# Reshaping an antibody against Killer protein

The target is Killer protein: MIKSFRHKGLRVFFETSSTRGINAAHAPRLKRQLFALDEAKIPTDMDIPGYHLHELKGDLAGHWSIRVSGNWRMTFRFDGEDAELIDYQDYH

Our starting antibody Fv, numbered sequentially along each chain: VH: QVQLQQSGPRLVRPSQTLSLTCAISGDSITNEAAEWSWIRQSPSRGLEWLGRTLYEDEFVNDYAVSVKSRITVNPDTSRNQFTLQLNSVTPEDTALYYCARIYNTLNSPYGPFDYWGQGTLVTVSS VL: QSALTQPASVSGSPGQSITISCTGTSSDGRYANRVSWYQQHPDKAPKVLLYEASKRPSGVSSRFSGSKSGNTASLTISGLQAEDQADYHCSSSLLRRYTVFGGGTKLTVL

In silico complex, binder last:
């Protein structure tokens, strides 16, 4: 279950469907990814075709990344069966 | 209004490839809110989901474990259609084949199969 | 993969209510939240009745309702009519990877 967000606009989108704080072109995909993440119990539940799930290293060790579109990524970590610190950003 | 029109041969010999086409009108195969599936139905197995394609920045596919080694679903954006290829068929693949759309909304991420093709009865026999 | 279990057949008289169950395994406890129900008359494609356990698309009669308890989703048909005689199917999905169907239930209206 999702417990916290780093990205405020993504949190508002998850809670209200308002696209004001996100790229509106990503809205259908972000909603599907967030619903999958809310139902996931372990990180590998997000190993879905097209998501390109991988574990991050260094300062973000224990966090995971999935591809939203192009260079945009959603990142998160798990504490038990809960997903937390959900972030969404454009990587170069 | 969305409409799914199926085409393809109704008789296939054992060991050959079953090939069916689903043409889409009233929607786009690149609609990211949609998922495009093949489903078959037989008296012995009922409805059986075979696989799907969907577009999320690229086309991605998922296949049922029971057919994963033999199935390909091919999207075609220029013709707004998708095809089923099922290799190495046996009489066990005799069934009524459907294509169908799932449409998901921002508030309903687990939408149903809301539009179905007309169905194609494919017989696999010598 | 988990199967969805439906009764093979159910019957009822006009005006009665009947219920058809769709049960997954305990590891599939989330399947009930994603269940869709379809009605299929002979020689016709399935038609959606319900999705996400209890949501009803526009144009579907309120005589069709859905519920869930634990790992079981249920379709209830109230005010049973002769045209309700058909096959009924449930389906569910997991993380957008797989769709599974129940074995189907034949409803006979006496």
């Amino acid at each position: 279950m999702i417990k916290s967000f780093r990205h405020k606009g993504l949190r508002v989108f998850f809670e209200t469907s308002s696209t004001r704080g996100i790229n509106a072109a990503h809205a259908p995909r972000l909603k599907r990814q967030l619903f999958a993440l809310d139902e996931a119990k372990i990180p590998t539940d997000m190993d879905i075709p097209g998501y390109h799930l991988h574990e991050l290293k260094g300062d973000l060790a224990g966090h995971w990344s999935i591809r939203v579109s192009g260079n945009w990524r959603m990142t998160f970590r798990f504490d038990g069966e809960d997903a937390e610190l959900i972030d969404y950003q454009d990587y170069h | 209004q969305v409409q799914l029109q199926q085409s393809g041969p109704r008789l296939v010999r054992p060991s050959q490839t079953l090939s069916l086409t689903c043409a889409i009108s009233g929607d786009s195969i690149t609609n990211e809110a949609a998922e495009w599936s093949w489903i078959r139905q037989s008296p012995s197995r009922g409805l059986e989901w075979l696989g799907r394609t969907l577009y999320e920045d690229e086309f991605v596919n998922d296949y049922a474990v029971s057919v994963k080694s033999r199935i390909t679903v091919n999207p075609d954006t220029s013709r707004n259609q998708f095809t089923l290829q099922l290799n190495s068929v046996t009489p066990e693949d005799t069934a009524l084949y459907y294509c169908a759309r799932i449409y998901n909304t921002l508030n309903s991420p687990y939408g149903p199969f809301d539009y179905w093709g007309q169905g194609t009865l494919v017989t696999v026999s010598s | 993969q988990s199967a969805l279990t439906q009764p093979a057949s159910v019957s009822g008289s006009p005006g009665q209510s009947i219920t058809i169950s769709c049960t997954g395994t305990s590891s599939d406890g989330r399947y009930a939240n994603r269940v869709s129900w379809y009605q299929q008359h002979p020689d016709k494609a399935p038609k959606v009745l319900l999705y996400e356990a209890s949501k009803r698309p526009s144009g579907v009669s309120s005589r069709f309702s859905g519920s869930k308890s634990g790992n079981t989703a249920s379709l209830t048909i109230s005010g049973l009519q002769a045209e309700d005689q058909a096959d009924y199917h449930c389906s569910s999905s997991l993380l957008r990877r797989y769709t599974v169907f129940g074995g189907g239930t034949k409803l006979t209206v006496l």

Every structure and binding effect here is inferred by computation, not measured.

## Around the heavy-chain loops and their light-chain neighbours

We begin with heavy-chain D57I and V60L. Asp57 forms a salt bridge with target Arg67 and hydrogen-bonds to the backbone of target Gly70, while Val60 rests on target Pro49. The predicted effect is strongly negative. No reliable pose emerges, but we can suspect the loss of an acid facing an arginine.

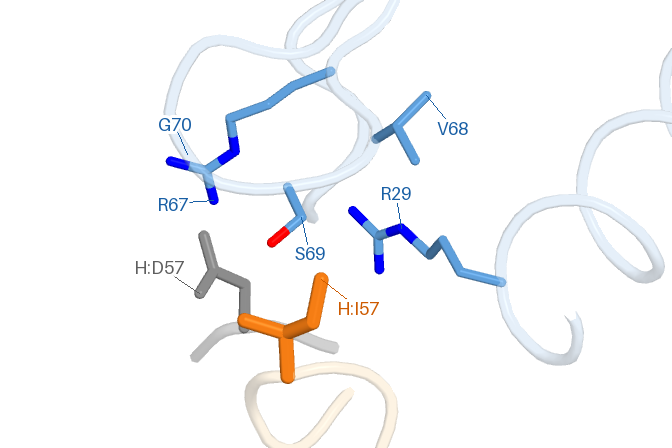
Heavy-chain D57I near target Arg29, Arg67 and Gly70, with the old side chain gray, the new one orange and target residues blue. Dashes in these pictures mark polar contacts in a single prediction; the discussion ignores those that don't recur across predictions.

Back on the starting design, we try heavy-chain L106Y with light-chain R30K and R96D. Leu106 nestles against target Phe13, Ala27 and Lys31. Arg30 hydrogen-bonds to the backbone of target Glu39, and Arg96 presses against the similarly charged target Arg32. The modelled interface deteriorates. Without a dependable pose, we cannot tell which swap is responsible.

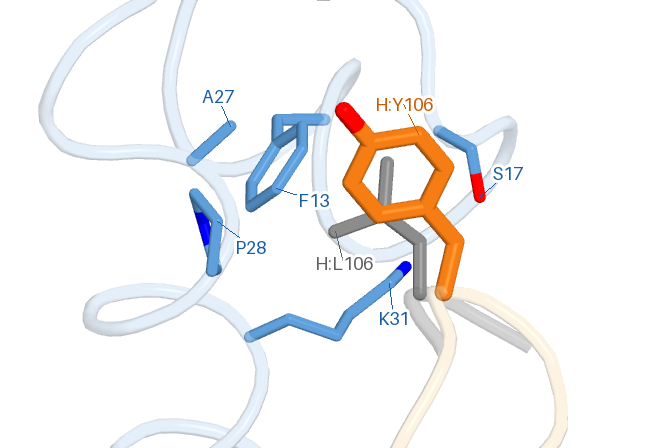
Heavy-chain L106Y, overlaid on the parent's pose, near target Phe13, Ala27 and Lys31.

Now take heavy-chain E32L with light-chain R97H. Glu32 shares a backbone hydrogen bond with target Arg32, and Arg97 lies across target Ile48 and Pro49. Here the modelled interface deteriorates sharply. This variant cannot be placed with confidence either, so contacts offer no explanation.

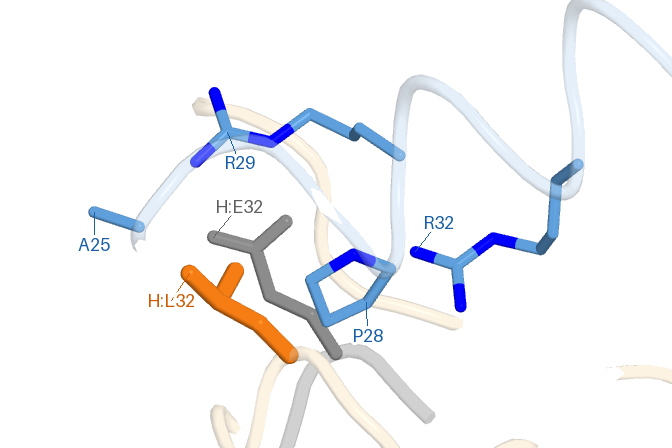
Heavy-chain E32L beside target Pro28, Arg29 and Arg32.

## The target's helical face and the Pro49 loop

Consider heavy-chain L106I and Y110H with light-chain R96Q. Leu106 touches target Phe13, Ala27 and Lys31, Tyr110 hydrogen-bonds to target Glu39, and Arg96 meets target Arg32. The predicted effect is positive, and this variant becomes the parent for further swaps.

Ile106 now contacts target Phe13, Ser17 and Ala27, and His110 leans on target Phe35. Gln96 lies along target Arg32, Phe35 and Ala36. Neutral glutamine plausibly relieves repulsion while preserving packing. But the swaps arrive together, and the earlier aspartate variant warns us that removing this positive charge guarantees nothing.

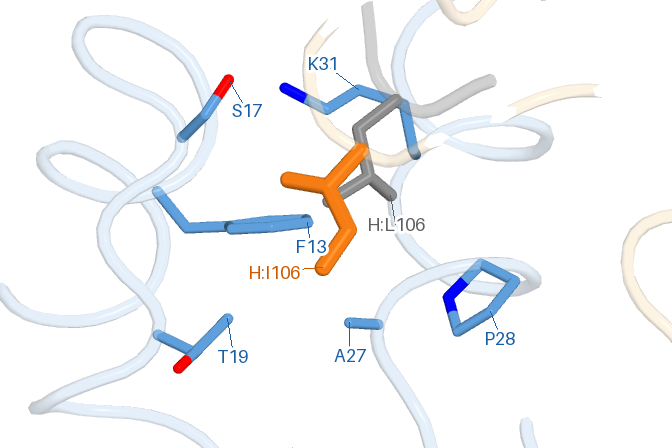
Heavy-chain L106I among target Phe13, Ser17, Ala27 and Lys31.

What about heavy-chain V60W, replacing the valine on target Pro49? The modelled interface deteriorates. Tryptophan reaches both Pro49 and Gly50 of the target, yet heavy-chain Asp57 loses its salt bridge to target Arg29 and its hydrogen bond to target Ser69. The bulky ring probably displaces its own loop, trading polar bonds for extra packing.

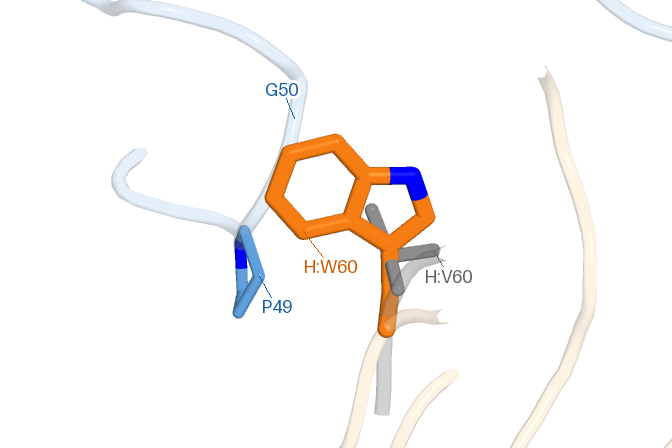
Heavy-chain V60W beside target Pro49 and Gly50.

Heavy-chain P109T replaces a CDR-H3 proline that sits against target Lys31 and Phe35. The modelled interface improves, and we carry this swap forward.

Threonine keeps both contacts. In the heavy chain, Thr105 gains a backbone hydrogen bond with target Lys31, and Leu54 settles against target Arg32, although Ile106 and His110 give up some packing. Releasing proline's constraint on the backbone may let the loop fit the helix better.

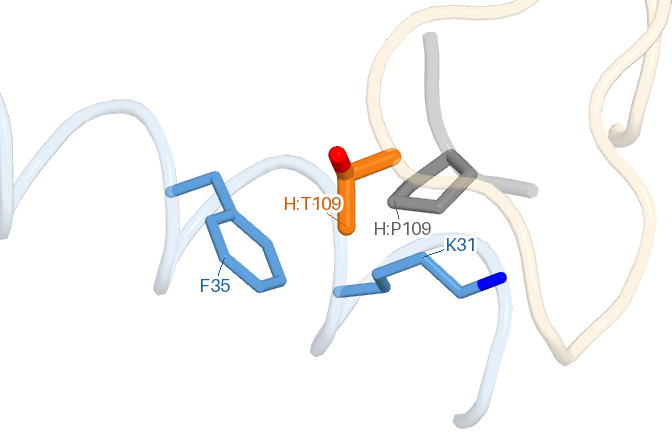
Heavy-chain P109T against target Lys31 and Phe35.

## The light chain near target Glu39 and Ile48

We combine heavy-chain E35Q with light-chain R30F and R34K. Each original residue makes a salt bridge: Glu35 with target Arg32, Arg30 with target Asp38, and Arg34 with target Glu39. The predicted effect is roughly neutral, so the parent stays.

Gln35 only grazes target Arg32 and Phe30 finds no lasting partner, but Lys34 keeps its bridge. Light-chain Tyr31 gains contact with target Glu39, and heavy-chain Arg52 no longer crowds target Arg32 with a like charge. These changes may offset the losses.

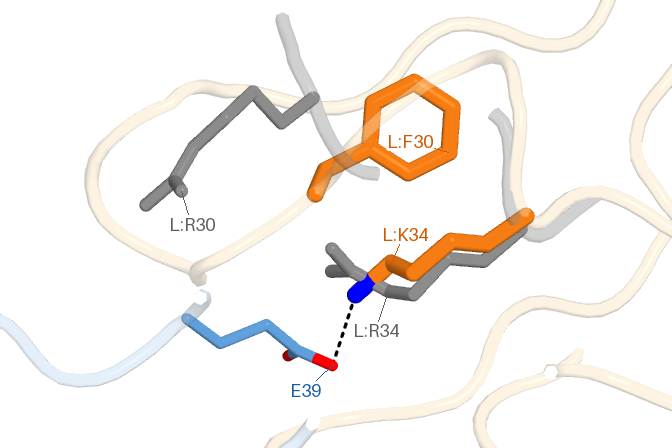
Light-chain R30F and R34K near target Glu39, with the parent overlaid on the variant's pose.

Next come light-chain G29P and L94Y. Gly29 has no consistent target contact, and Leu94 just brushes target Glu39. The predicted effect is positive, and both swaps enter the parent.

Neither new residue engages the target more than its predecessor, so their own contacts don't explain this. Light-chain Arg34 does gain packing against target Glu39, which suggests an indirect effect on loop shape.

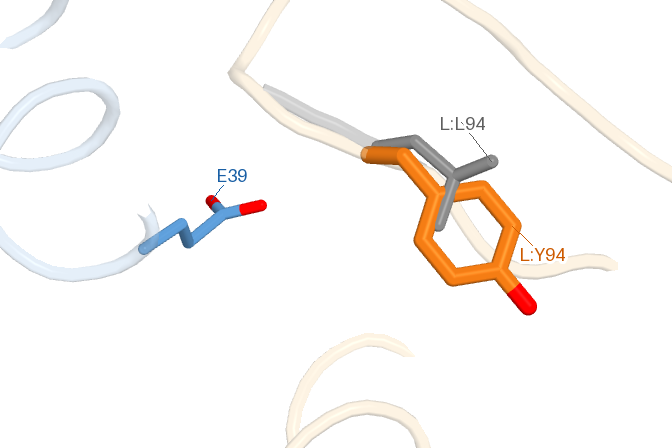
Light-chain L94Y near target Glu39.

Suppose we pair heavy-chain A34D with light-chain R97W. Ala34 scarcely reaches target Arg32, while Arg97 rests on target Ile48. We get a strongly negative predicted effect and no trustworthy pose. The earlier histidine variant also puts a ring at light-chain 97, so rings may fit poorly there, though neither swap is tested alone.

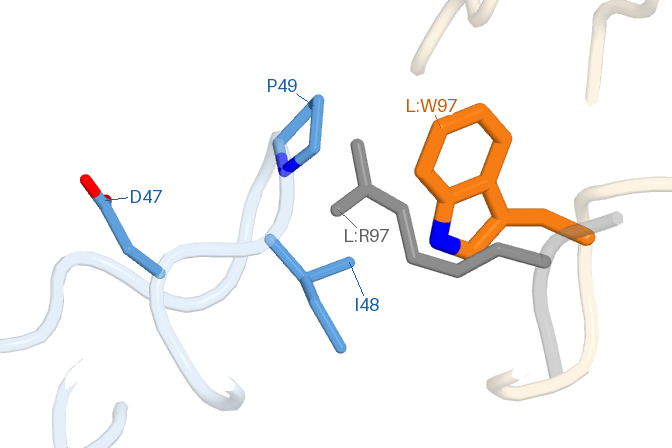
Light-chain R97W beside target Asp47, Ile48 and Pro49.

Another variant joins light-chain R34K and R97M. Arg34 lies against target Glu39 and pairs with its charge, and Arg97 touches target Ile48. The modelled interface deteriorates markedly.

Methionine retains the contact with target Ile48, but Lys34 loses the salt bridge. Since lysine holds that bridge in an earlier variant, its reach may depend on its surroundings. Arg97 may also supply something beyond nonpolar packing.

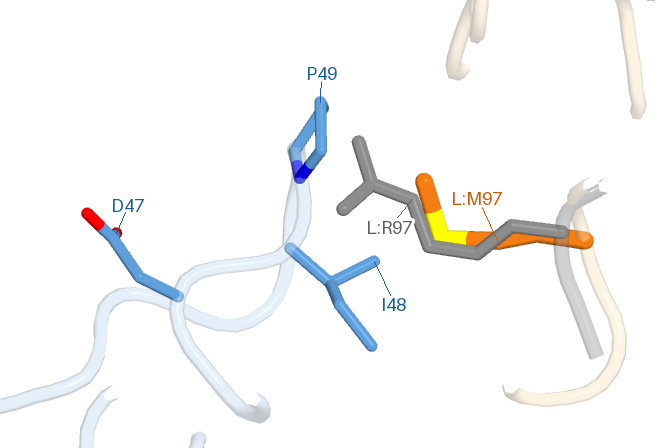
Light-chain R97M beside target Asp47, Ile48 and Pro49.

## Along CDR-H3 and CDR-H2

Heavy-chain G111A adds a methyl group at a position with no stable target contact. The modelled interface is about as good as before, and we keep the parent. Alanine also stays clear of the target. Heavy-chain Ile106 picks up packing with target Ser17, perhaps balancing contacts lost by heavy-chain Thr109 and light-chain Arg30.

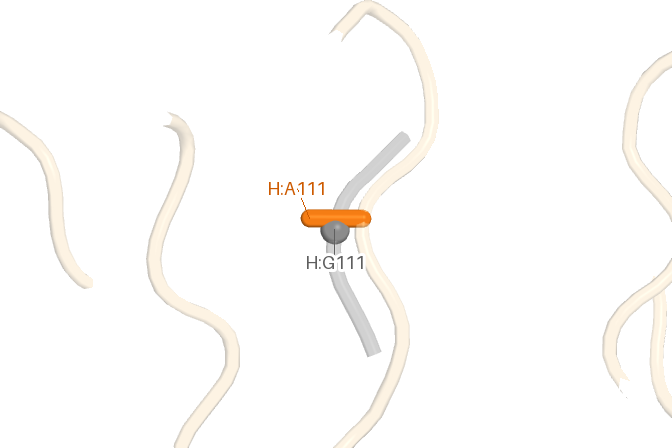
Heavy-chain G111A, with no target residue close enough to show.

In the same loop we try heavy-chain T105P and I106L. Both original residues share backbone hydrogen bonds with target Lys31, and Ile106 also bonds to target Ser17. The predicted effect is essentially neutral, leaving the parent in place.

Pro105 preserves its bond, while Leu106 instead leans on target Ala27 and Pro28. Heavy-chain Asn104 gains a backbone bond with target Lys31. The loop seems to exchange one workable arrangement for another.

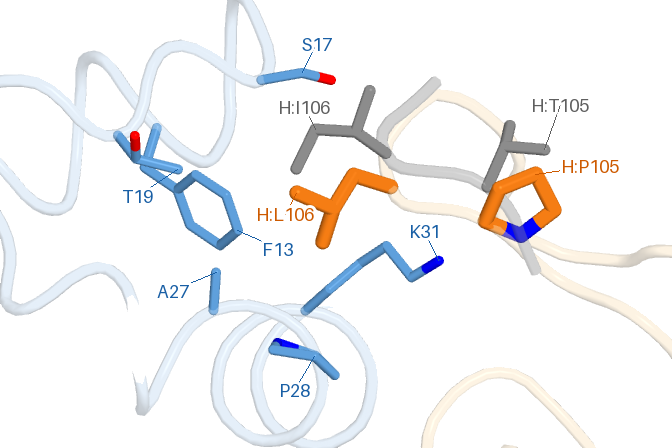
Heavy-chain T105P and I106L near target Ser17, Ala27, Pro28 and Lys31.

Moving to CDR-H2, we make heavy-chain E56D and V60A. Glu56 lies against target Arg29 and forms a salt bridge with target Arg32, and Val60 covers target Pro49. The predicted effect is negative.

Asp56 bridges to both arginines, but Ala60 hardly reaches the proline, and heavy-chain Asp57 loses its hydrogen bond to target Ser69. That bond also disappears with tryptophan at heavy-chain 60. Valine may be the size that seats this loop, although E56D could contribute here.

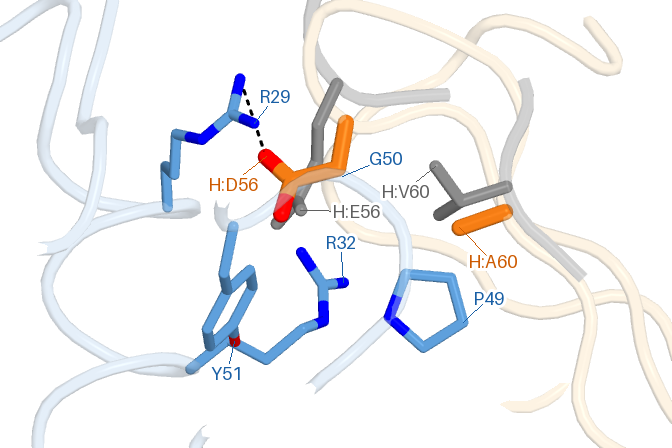
Heavy-chain E56D and V60A near target Arg29, Arg32 and Pro49.

## Around target Glu39 and Ser17

Light-chain S93Y changes a serine in only glancing contact with target Glu39. The modelled interface deteriorates severely. Tyrosine's contact is just as faint, so the contacts leave this unexplained. Perhaps the antibody's own loops have no room for the ring.

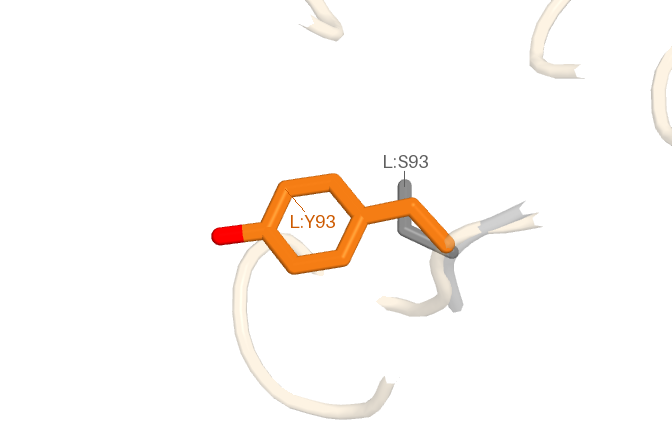
Light-chain S93Y, with no target residue near enough to draw.

Now we pair heavy-chain N107S with light-chain R34N. Asn107 skims target Ser17 and Lys31, while Arg34 holds its salt bridge to target Glu39. The predicted effect is strongly negative.

Short, neutral Asn34 loses the bridge, and Ser107 remains peripheral. Heavy-chain Ile106 and Thr109 also lose contacts with target Lys31. A new hydrogen bond from light-chain Gln96 to target Glu39 apparently cannot compensate.

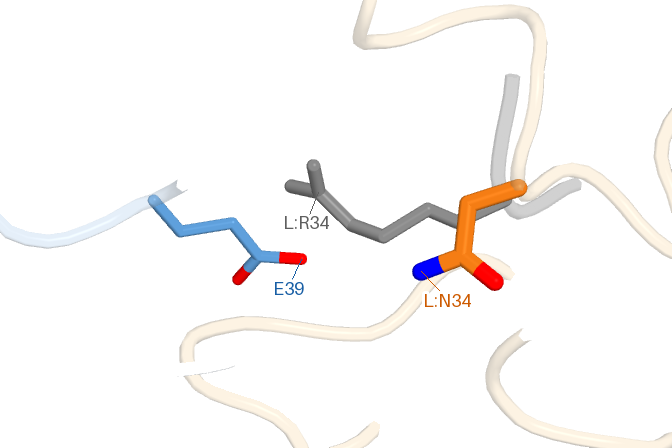
Light-chain R34N beside target Glu39.

And heavy-chain N107S alone, at that same fringe of target Ser17 and Lys31? The modelled interface is practically unchanged, and the parent stands. Serine touches both residues just as lightly. This points to light-chain R34N as the main cause of the preceding loss.

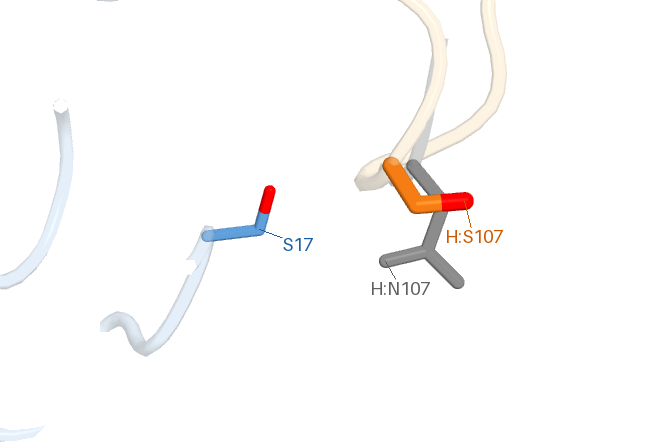
Heavy-chain N107S near target Ser17.

## The whole interface

The best design carries heavy-chain L106I, P109T and Y110H with light-chain G29P, L94Y and R96Q. Its modelled interface is confidently placed and improves greatly on the start.

Its sequence is: VH: QVQLQQSGPRLVRPSQTLSLTCAISGDSITNEAAEWSWIRQSPSRGLEWLGRTLYEDEFVNDYAVSVKSRITVNPDTSRNQFTLQLNSVTPEDTALYYCARIYNTINSTHGPFDYWGQGTLVTVSS VL: QSALTQPASVSGSPGQSITISCTGTSSDPRYANRVSWYQQHPDKAPKVLLYEASKRPSGVSSRFSGSKSGNTASLTISGLQAEDQADYHCSSSYLQRYTVFGGGTKLTVL

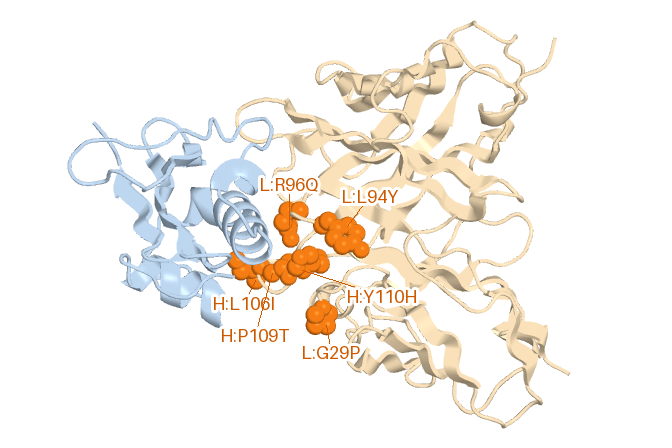
The final complex, with the target pale blue, the antibody pale orange and side chains that differ from the start as orange spheres.

So what does this target want? The predictions favor heavy-chain acids facing its arginines. Glu32 and Asp57 pair with target Arg29, Glu35 and Glu56 pair with target Arg32, and Asp57 also reaches target Arg67 and Ser69. Opposite target Glu39, they favor a long, positive side chain at light-chain 34, most dependably arginine. Light-chain Arg30 bridges to target Asp38, but like heavy-chain Glu35 it appears more replaceable.

Along the target helix, the models prefer neutral side chains that can pack: heavy-chain Thr109 against target Lys31 and Phe35, and probably light-chain Gln96 against target Arg32, Phe35 and Ala36. CDR-H3 adds backbone hydrogen bonds with target Lys31 and tolerates some variation. At the neighbouring target loop, the preferred residues are heavy-chain Val60 on target Pro49 and light-chain Arg97 on target Ile48.

The predictions argue against large rings at heavy-chain 60 or light-chain 93, and against a short, neutral residue at light-chain 34. They also discourage replacing heavy-chain Glu32, heavy-chain Asp57 or light-chain Arg97, though that evidence comes only from combined swaps.